Q: What is the target, and where does the binder sit on it?

A: The target is the PRC barrel domain of ribosome maturation factor RimM from Heliobacterium modesticaldum. The site spans several strands and their adjoining loops, with a mix of hydrophobic and acidic side chains. All the structures and binding effects discussed here are computed predictions, not measurements.

Q: The target's sequence is: PDSYYHFQLEGLSVFTEAGERLGQIEEILETGSNDVYVVRQASPPGEVLIPALKSVVLKVDLAAGTMTVRLPDGL

The binder is a nanobody, and it starts as: QLQLVESGGGLVQAGGSMRLSCAASGTIFDMMVGWHRQAPGKQRELVAKILGEAIRYDDSVKGRFTISRDNTKNTVYLQMNSLKVEDTAVYYCAARPFFRGGKYYWGQGTQVTVSS

Predicted complex (target, then binder):
């Protein structure tokens, strides 16, 4: 089960393990398997789809307003 | 290289229906697939998107358009009902993978013209 309600996650700033900011969670898609976070950055414009898997979502820090994710090699 | 080909466009009277198809040259079921449209002089805008069971629509088409997919044909559809003149546009299919991100695969587009 999901450890967080969607309203807690919307708006979090998402960072890679290396500290690169990917954007903010603007939308959460319930696909029937794992949720997918739509992470959006306005400048430069960009959108990253992050699957809510334990191997990918490494940390959620609600007090800091952040999520840390692991990207596959070569991304 | 994934290729997307839209089909099914054409001329239709207001109030009519039309179904667009987006055929992919490879597997798209692990990608977010969307229909976008661009009317003359306007920016391209998202119409509908699908990923797994998640489906989203622009408010202007909600209740009139339905996005769906056929897993066996690597094809995504847009059923358009109750068409209005303002739906006139070139309709594009787009697919995007998970993770990094800025790259979309786009089709060439199919013209939909709604006459009064």
């Amino acid at each position: 089960p999901d450890s967080y309600y969607h309203f807690q996650l919307e708006g979090l700033s998402v960072f890679t393990e290396a500290g690169e900011r990917l954007g903010q969670i603007e939308e959460i898609l319930e696909t029937g398997s794992n949720d997918v976070y739509v992470v959006r950055q306005a400048s430069p414009p960009g959108e990253v789809l992050i699957p809510a898997l334990k191997s990918v979502v490494l940390k959620v820090d609600l007090a800091a307003g952040t999520m840390t994710v692991r990207l596959p090699d070569g991304l | 290289q994934l290729q997307l080909v839209e089909s099914g466009g054409g001329l239709v009277q207001a109030g009519g229906s039309m179904r667009l198809s987006c055929a992919a040259s490879g597997t798209i079921f692990d990608m977010m697939v969307g229909w976008h449209r661009q009317a003359p002089g306007k920016q391209r805008e998202l119409v509908a998107k699908i990923l797994g069971e998640a489906i989203r629509y622009d408010d202007s088409v909600k209740g009139r358009f339905t996005i769906s997919r056929d897993n066996t044909k690597n094809t995504v559809y847009l059923q358009m009902n109750s068409l209005k003149v303002e739906d006139t546009a070139v309709y594009y299919c787009a697919a995007r993978p998970f993770f990094r991100g800025g790259k979309y695969y786009w089709g060439q587009g199919t013209q939909v013209t709604v006459s009064s």

Numbering runs sequentially along each chain, not by an antibody scheme. How are the designs compared?

A: Each is judged against its parent, the best design up to that point. Substitutions are always in the binder.

Q: What does arginine 96 to phenylalanine do in CDR3?

A: The design ranks about level with the parent, which stays in place. Arg96 forms a salt bridge with the target's Glu47 and hydrogen bonds to its backbone. Phe96 gives up both but still lies against Glu47 and Leu49, which suggests that the polar bonds are dispensable here.

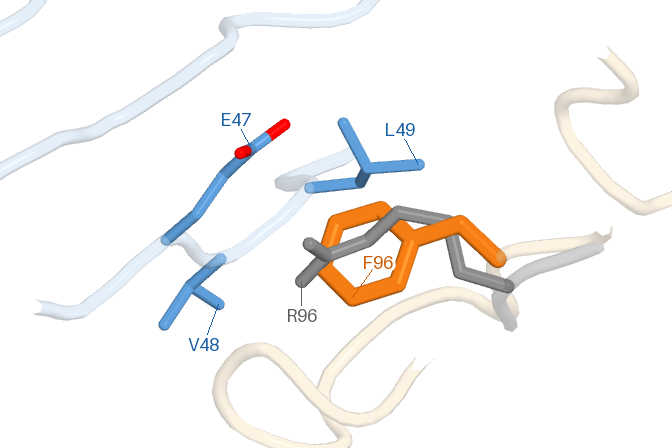
Arginine 96 to phenylalanine, with the old side chain gray, the new one orange, and target residues Glu47, Val48 and Leu49 blue. The close-ups each come from a single predicted structure, whose polar contacts are dashed; the discussion ignores those that don't recur across predictions.

Q: And methionine 32 to asparagine, in CDR1?

A: That is a far poorer predicted binder. Met32 rests on the target's Leu49, whereas the asparagine design cannot be placed on the target with confidence. A short, polar amide is probably a poor partner for that leucine.

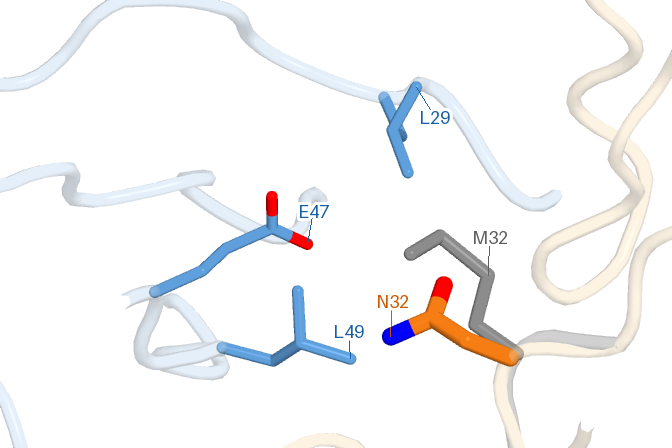
Methionine 32 to asparagine, laid onto the parent's pose, with target residues Leu29, Glu47 and Leu49.

Q: How does phenylalanine 98 to lysine fare in CDR3?

A: It ranks much lower. Phe98 covers a hydrophobic patch formed by the target's Val36, Leu49 and Pro51, and of these Lys98 keeps only Leu49. It gains a backbone hydrogen bond to that residue, but the binder's neighbouring Phe99 loses its own, along with its contact with target Val56. The lysine appears to unsettle the loop as well as uncover the patch.

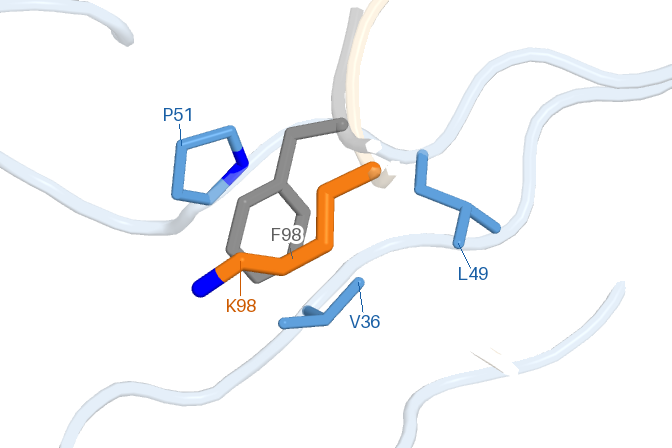
Phenylalanine 98 to lysine, with target residues Val36, Leu49 and Pro51.

Q: What about lysine 49 to glutamine, in CDR2?

A: By the model, this design is far less likely to bind. The binder's Lys49 makes a salt bridge with the target's Glu27, and with glutamine no reliable binding arrangement emerges. Glutamine can hydrogen bond but is neutral, so the positive charge seems to matter.

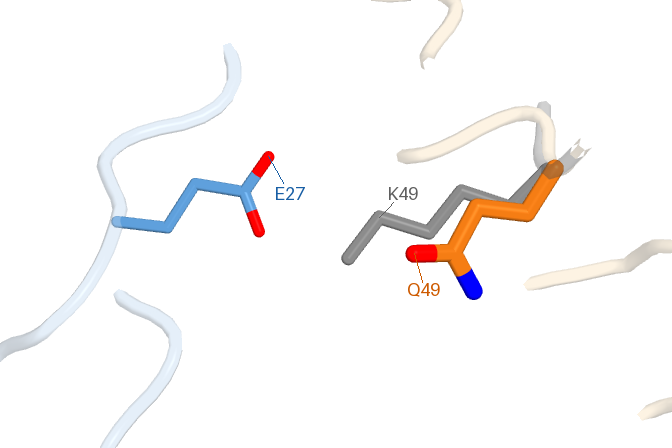
Lysine 49 to glutamine, laid onto the parent's pose, with target residue Glu27.

Q: What happens with leucine 51 to serine, in the same loop?

A: It is expected to be a much weaker binder. Leu51 nestles against the target's Leu29, Thr31 and Val36, while the serine design has no dependable placement. Serine is presumably too small and polar to cover this largely nonpolar surface.

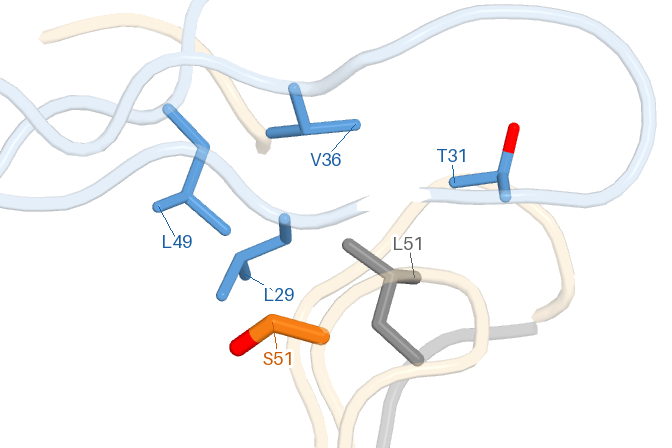
Leucine 51 to serine, with target residues Leu29, Thr31, Val36 and Leu49.

Q: And phenylalanine 99 to methionine, in CDR3?

A: This ranks far below the parent. Phe99 fits among the target's Ile50, Pro51, Val56, Pro72 and Leu75, and its backbone hydrogen bonds to that of Leu49. Met99 keeps the bond and reaches Leu71, but loses Ile50 and Leu75. Hydrophobicity alone seems insufficient, and a broad, rigid ring may fill the space better than a flexible chain.

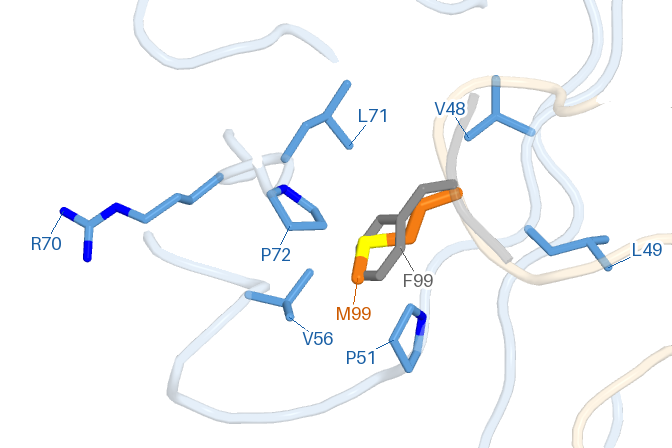
Phenylalanine 99 to methionine, with target residues including Leu49, Pro51, Val56, Leu71 and Pro72.

Q: What comes of arginine 56 to glutamine, in CDR2?

A: The result is a much poorer predicted binder. Arg56 pairs with the charge of the target's Glu27, hydrogen bonds to the backbone of Ile28 and leans on Leu29. The glutamine design's position on the target is uncertain, plausibly because a shorter, neutral side chain cannot do all of this.

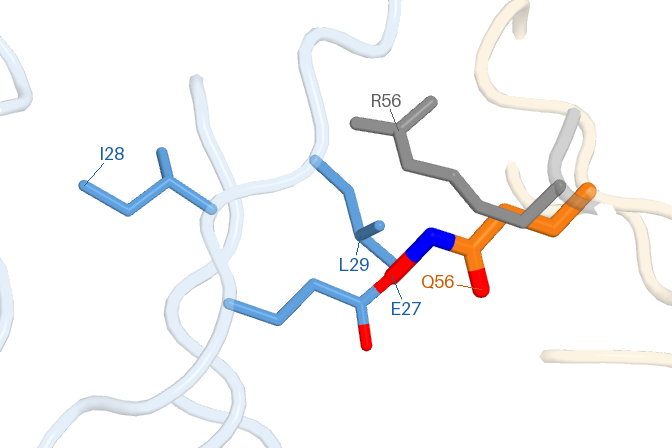
Arginine 56 to glutamine, with target residues Glu27, Ile28 and Leu29.

Q: How about arginine 100 to serine, in CDR3?

A: It ranks higher and becomes the parent. Arg100 has a salt bridge to the target's Glu20 and touches Leu75, whereas Ser100 only grazes Glu47. The contacts do not explain the gain, since the new residue does less at the interface than the old one.

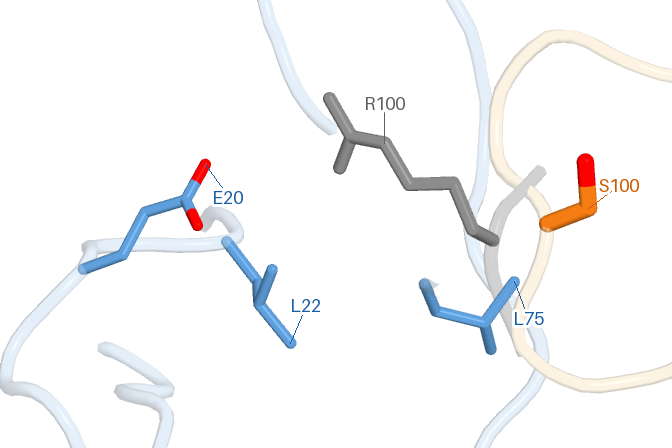
Arginine 100 to serine, with target residues Glu20, Leu22 and Leu75.

Q: With Ser100 in place, what does arginine 56 to aspartate do?

A: The design is expected to be a weaker binder, so Arg56 stays. The arginine's contacts with the target's Glu27, Ile28 and Leu29 give way to a negative charge close to Glu27. The binder's Lys49 also ends up near the target's Arg40, another pairing of like charges. Both the lost contacts and repulsion may contribute.

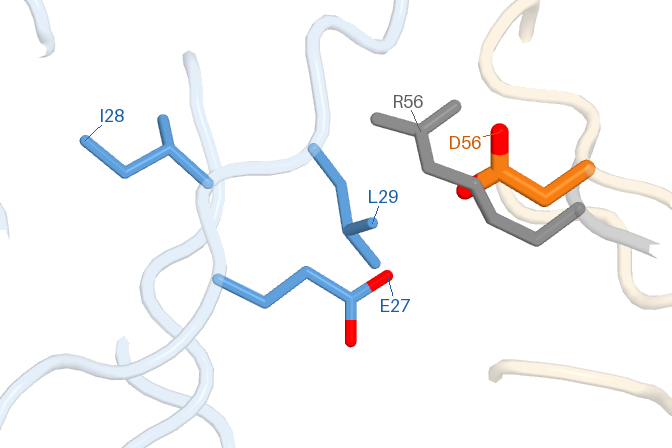
Arginine 56 to aspartate, with target residues Glu27, Ile28 and Leu29.

Q: And glycine 101 to arginine, in CDR3?

A: This is a better predicted binder, and Arg101 is carried forward with Ser100. Gly101 merely brushes the target's Gln41, Glu47 and Val48. Arg101 forms a salt bridge with Glu20 and lies against Leu22 and Val48. Its long stem and charged tip seem suited to a spot where hydrophobic residues adjoin an acid.

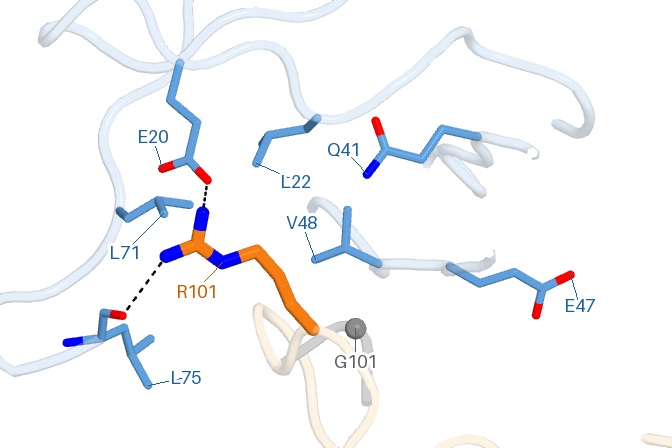
Glycine 101 to arginine, with target residues including Glu20, Leu22, Gln41, Glu47 and Val48.

Q: What is the effect of alanine 54 to glutamine, in CDR2?

A: Binding becomes far less likely, by the model. In the parent, Ala54 sits against the target's Leu29 and Thr31, but the glutamine design finds no trustworthy fit. There may be room for a methyl group here and not for a longer, polar side chain.

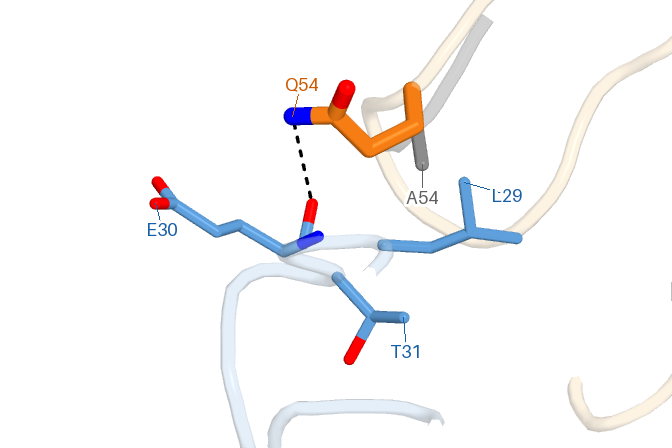
Alanine 54 to glutamine, with target residues Leu29, Glu30 and Thr31.

Q: How does arginine 56 to leucine compare with the parent?

A: It ranks far lower. Arg56 bridges to the target's Glu27 and contacts Leu29, while Leu56 hardly reaches Glu27. A new backbone hydrogen bond between binder Gly102 and target Glu47 does not make up the difference. With amide, acidic and hydrophobic replacements all ranking lower, this position appears to need arginine's charge and reach.

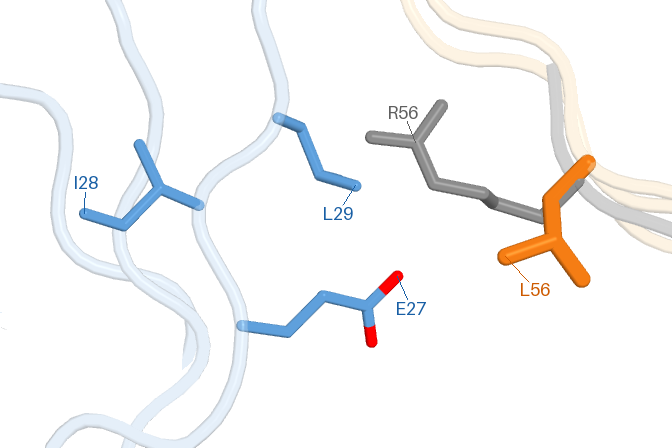
Arginine 56 to leucine, with target residues Glu27, Ile28 and Leu29.

Q: What about phenylalanine 99 to glycine?

A: A much weaker binder is expected. Gly99 retains the backbone hydrogen bond to the target's Leu49, but all the ring's packing against Ile50, Pro51, Val56, Leu71, Pro72 and Leu75 disappears. Contacts gained elsewhere, from binder Ala54 to target Glu30 and from binder Arg96 to the backbone of target Glu47, do not compensate. As with methionine, the missing ring is the likely cause.

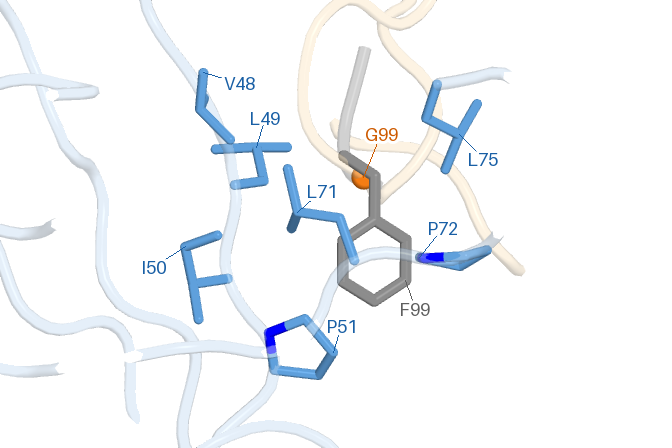
Phenylalanine 99 to glycine, with target residues including Leu49, Ile50, Pro51, Leu71, Pro72 and Leu75.

Q: And phenylalanine 98 to proline?

A: That design is a poorer predicted binder. Pro98 still touches the target's Pro51, but not Val36 or Leu49, which Phe98 also covers. Proline and lysine each keep only part of the patch, suggesting that the position needs a side chain large and nonpolar enough to span it.

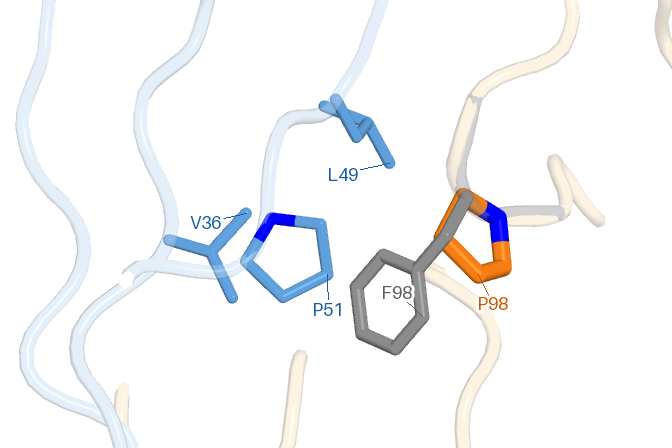
Phenylalanine 98 to proline, with target residues Val36, Leu49 and Pro51.

Q: What does arginine 96 to leucine give?

A: The design is more likely to bind, by the model, and Leu96 joins Ser100 and Arg101 in the parent. Arg96 lies along the target's Glu47 and forms a salt bridge with it. Leu96 loses the bridge but contacts both Glu47 and Leu49, and binder Gly102 gains a backbone hydrogen bond to Glu47. Phenylalanine touches the same residues without a gain, so leucine's smaller shape may let the loop settle better, though the two substitutions have different parents.

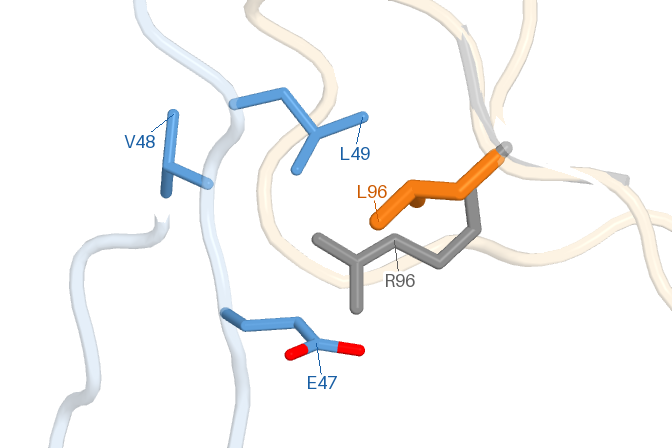
Arginine 96 to leucine, with target residues Glu47, Val48 and Leu49.

Q: How does glycine 52 to leucine fare in CDR2?

A: Its rank is essentially unchanged, so Gly52 remains. The glycine only skims the target's Thr31, and Leu52 makes fuller contact with it. The bulk is tolerated, but the extra contact apparently adds little.

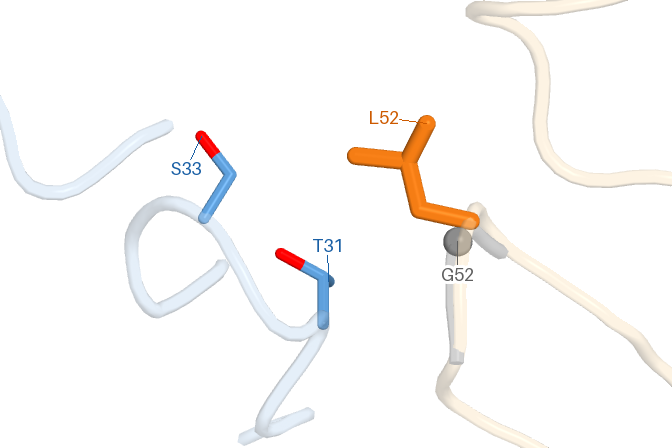
Glycine 52 to leucine, with target residues Thr31 and Ser33.

Q: And phenylalanine 99 to tyrosine?

A: It is about as good a predicted binder as the parent, which keeps Phe99. Tyr99 makes the same backbone hydrogen bond to the target's Leu49 and meets the same hydrophobic residues. Set beside methionine and glycine, this points to the aromatic ring as the important feature, with the hydroxyl making little difference.

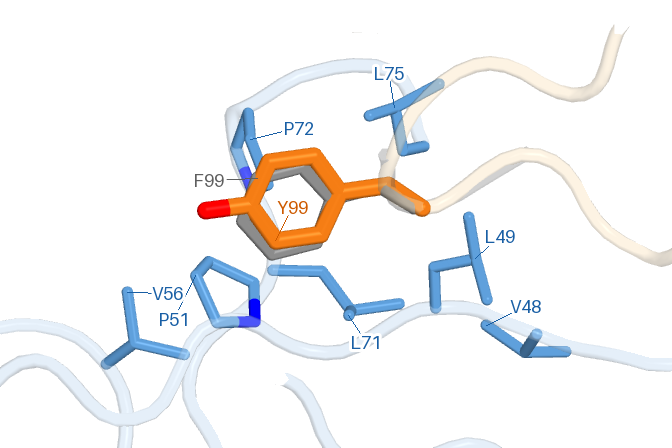
Phenylalanine 99 to tyrosine, with target residues including Leu49, Pro51, Val56, Leu71, Pro72 and Leu75.

Q: What happens with arginine 101 to tyrosine?

A: The two rank about the same, and Arg101 stays. In this parent, the arginine bridges to the target's Glu20, contacts Leu22 and Val48, and hydrogen bonds to the backbone of Leu75. Tyr101 instead lies along Gln41 and the stretch from Pro44 to Val48, hydrogen bonding to the backbones of Gln41, Pro44 and Gly46. Binder Lys49 also comes near the like charge of target Arg40. The gains and losses seem roughly to cancel.

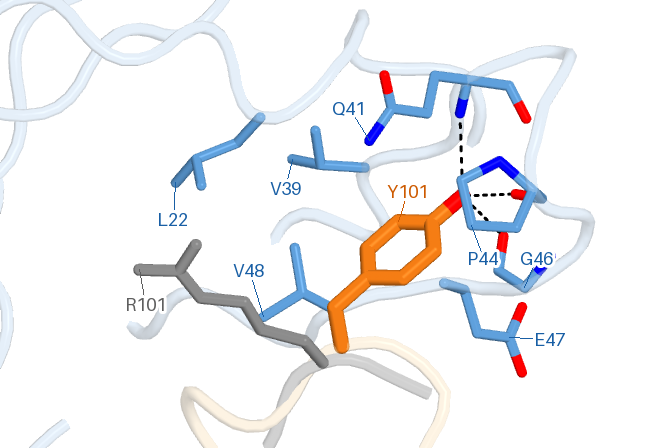
Arginine 101 to tyrosine, with target residues including Leu22, Gln41, Pro44, Gly46, Glu47 and Val48.

Q: Which design comes out best overall?

A: The one combining arginine 96 to leucine, arginine 100 to serine and glycine 101 to arginine. It ranks far higher than the starting design, and its interface is predicted with confidence. Its sequence is: QLQLVESGGGLVQAGGSMRLSCAASGTIFDMMVGWHRQAPGKQRELVAKILGEAIRYDDSVKGRFTISRDNTKNTVYLQMNSLKVEDTAVYYCAALPFFSRGKYYWGQGTQVTVSS

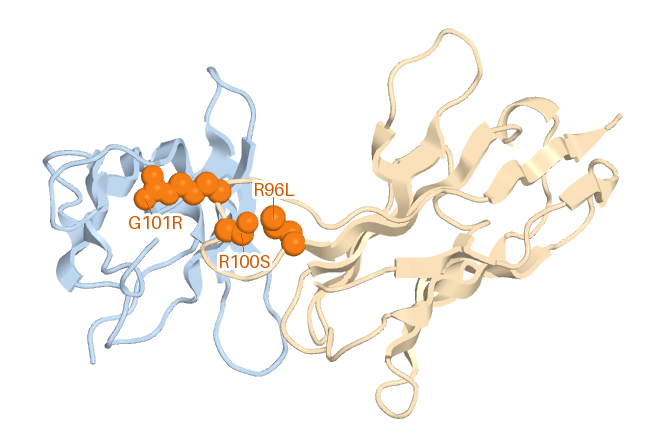
The whole final complex, with the target pale blue, the binder pale orange and the side chains that differ from the start as orange spheres.

Q: So what does this target want from a binder?

A: The predictions favor a hydrophobic centre flanked by positive charges. In CDR3, Phe98 spans the target's Val36, Leu49 and Pro51, and phenylalanine or tyrosine at 99 fills the hydrophobic area around Ile50, Val56 and Leu75. The binder's Met32, Leu51 and small Ala54 extend the nonpolar cover over target Leu49 and Leu29, while binder Lys49 and Arg56 pair with target Glu27. Backbone hydrogen bonds tie binder Glu53, Phe99 and Gly102 to target Thr31, Leu49 and Glu47, respectively.

Elsewhere in CDR3, the predictions prefer leucine at 96 and serine at 100 to arginine, so a salt bridge is not always worth keeping. At 101 they favor a large side chain, either arginine or tyrosine. They disfavor short polar residues at 32 or 51, a longer polar one at 54, loss of the positive charge at 49 or 56, and loss of the aromatic ring at 98 or 99.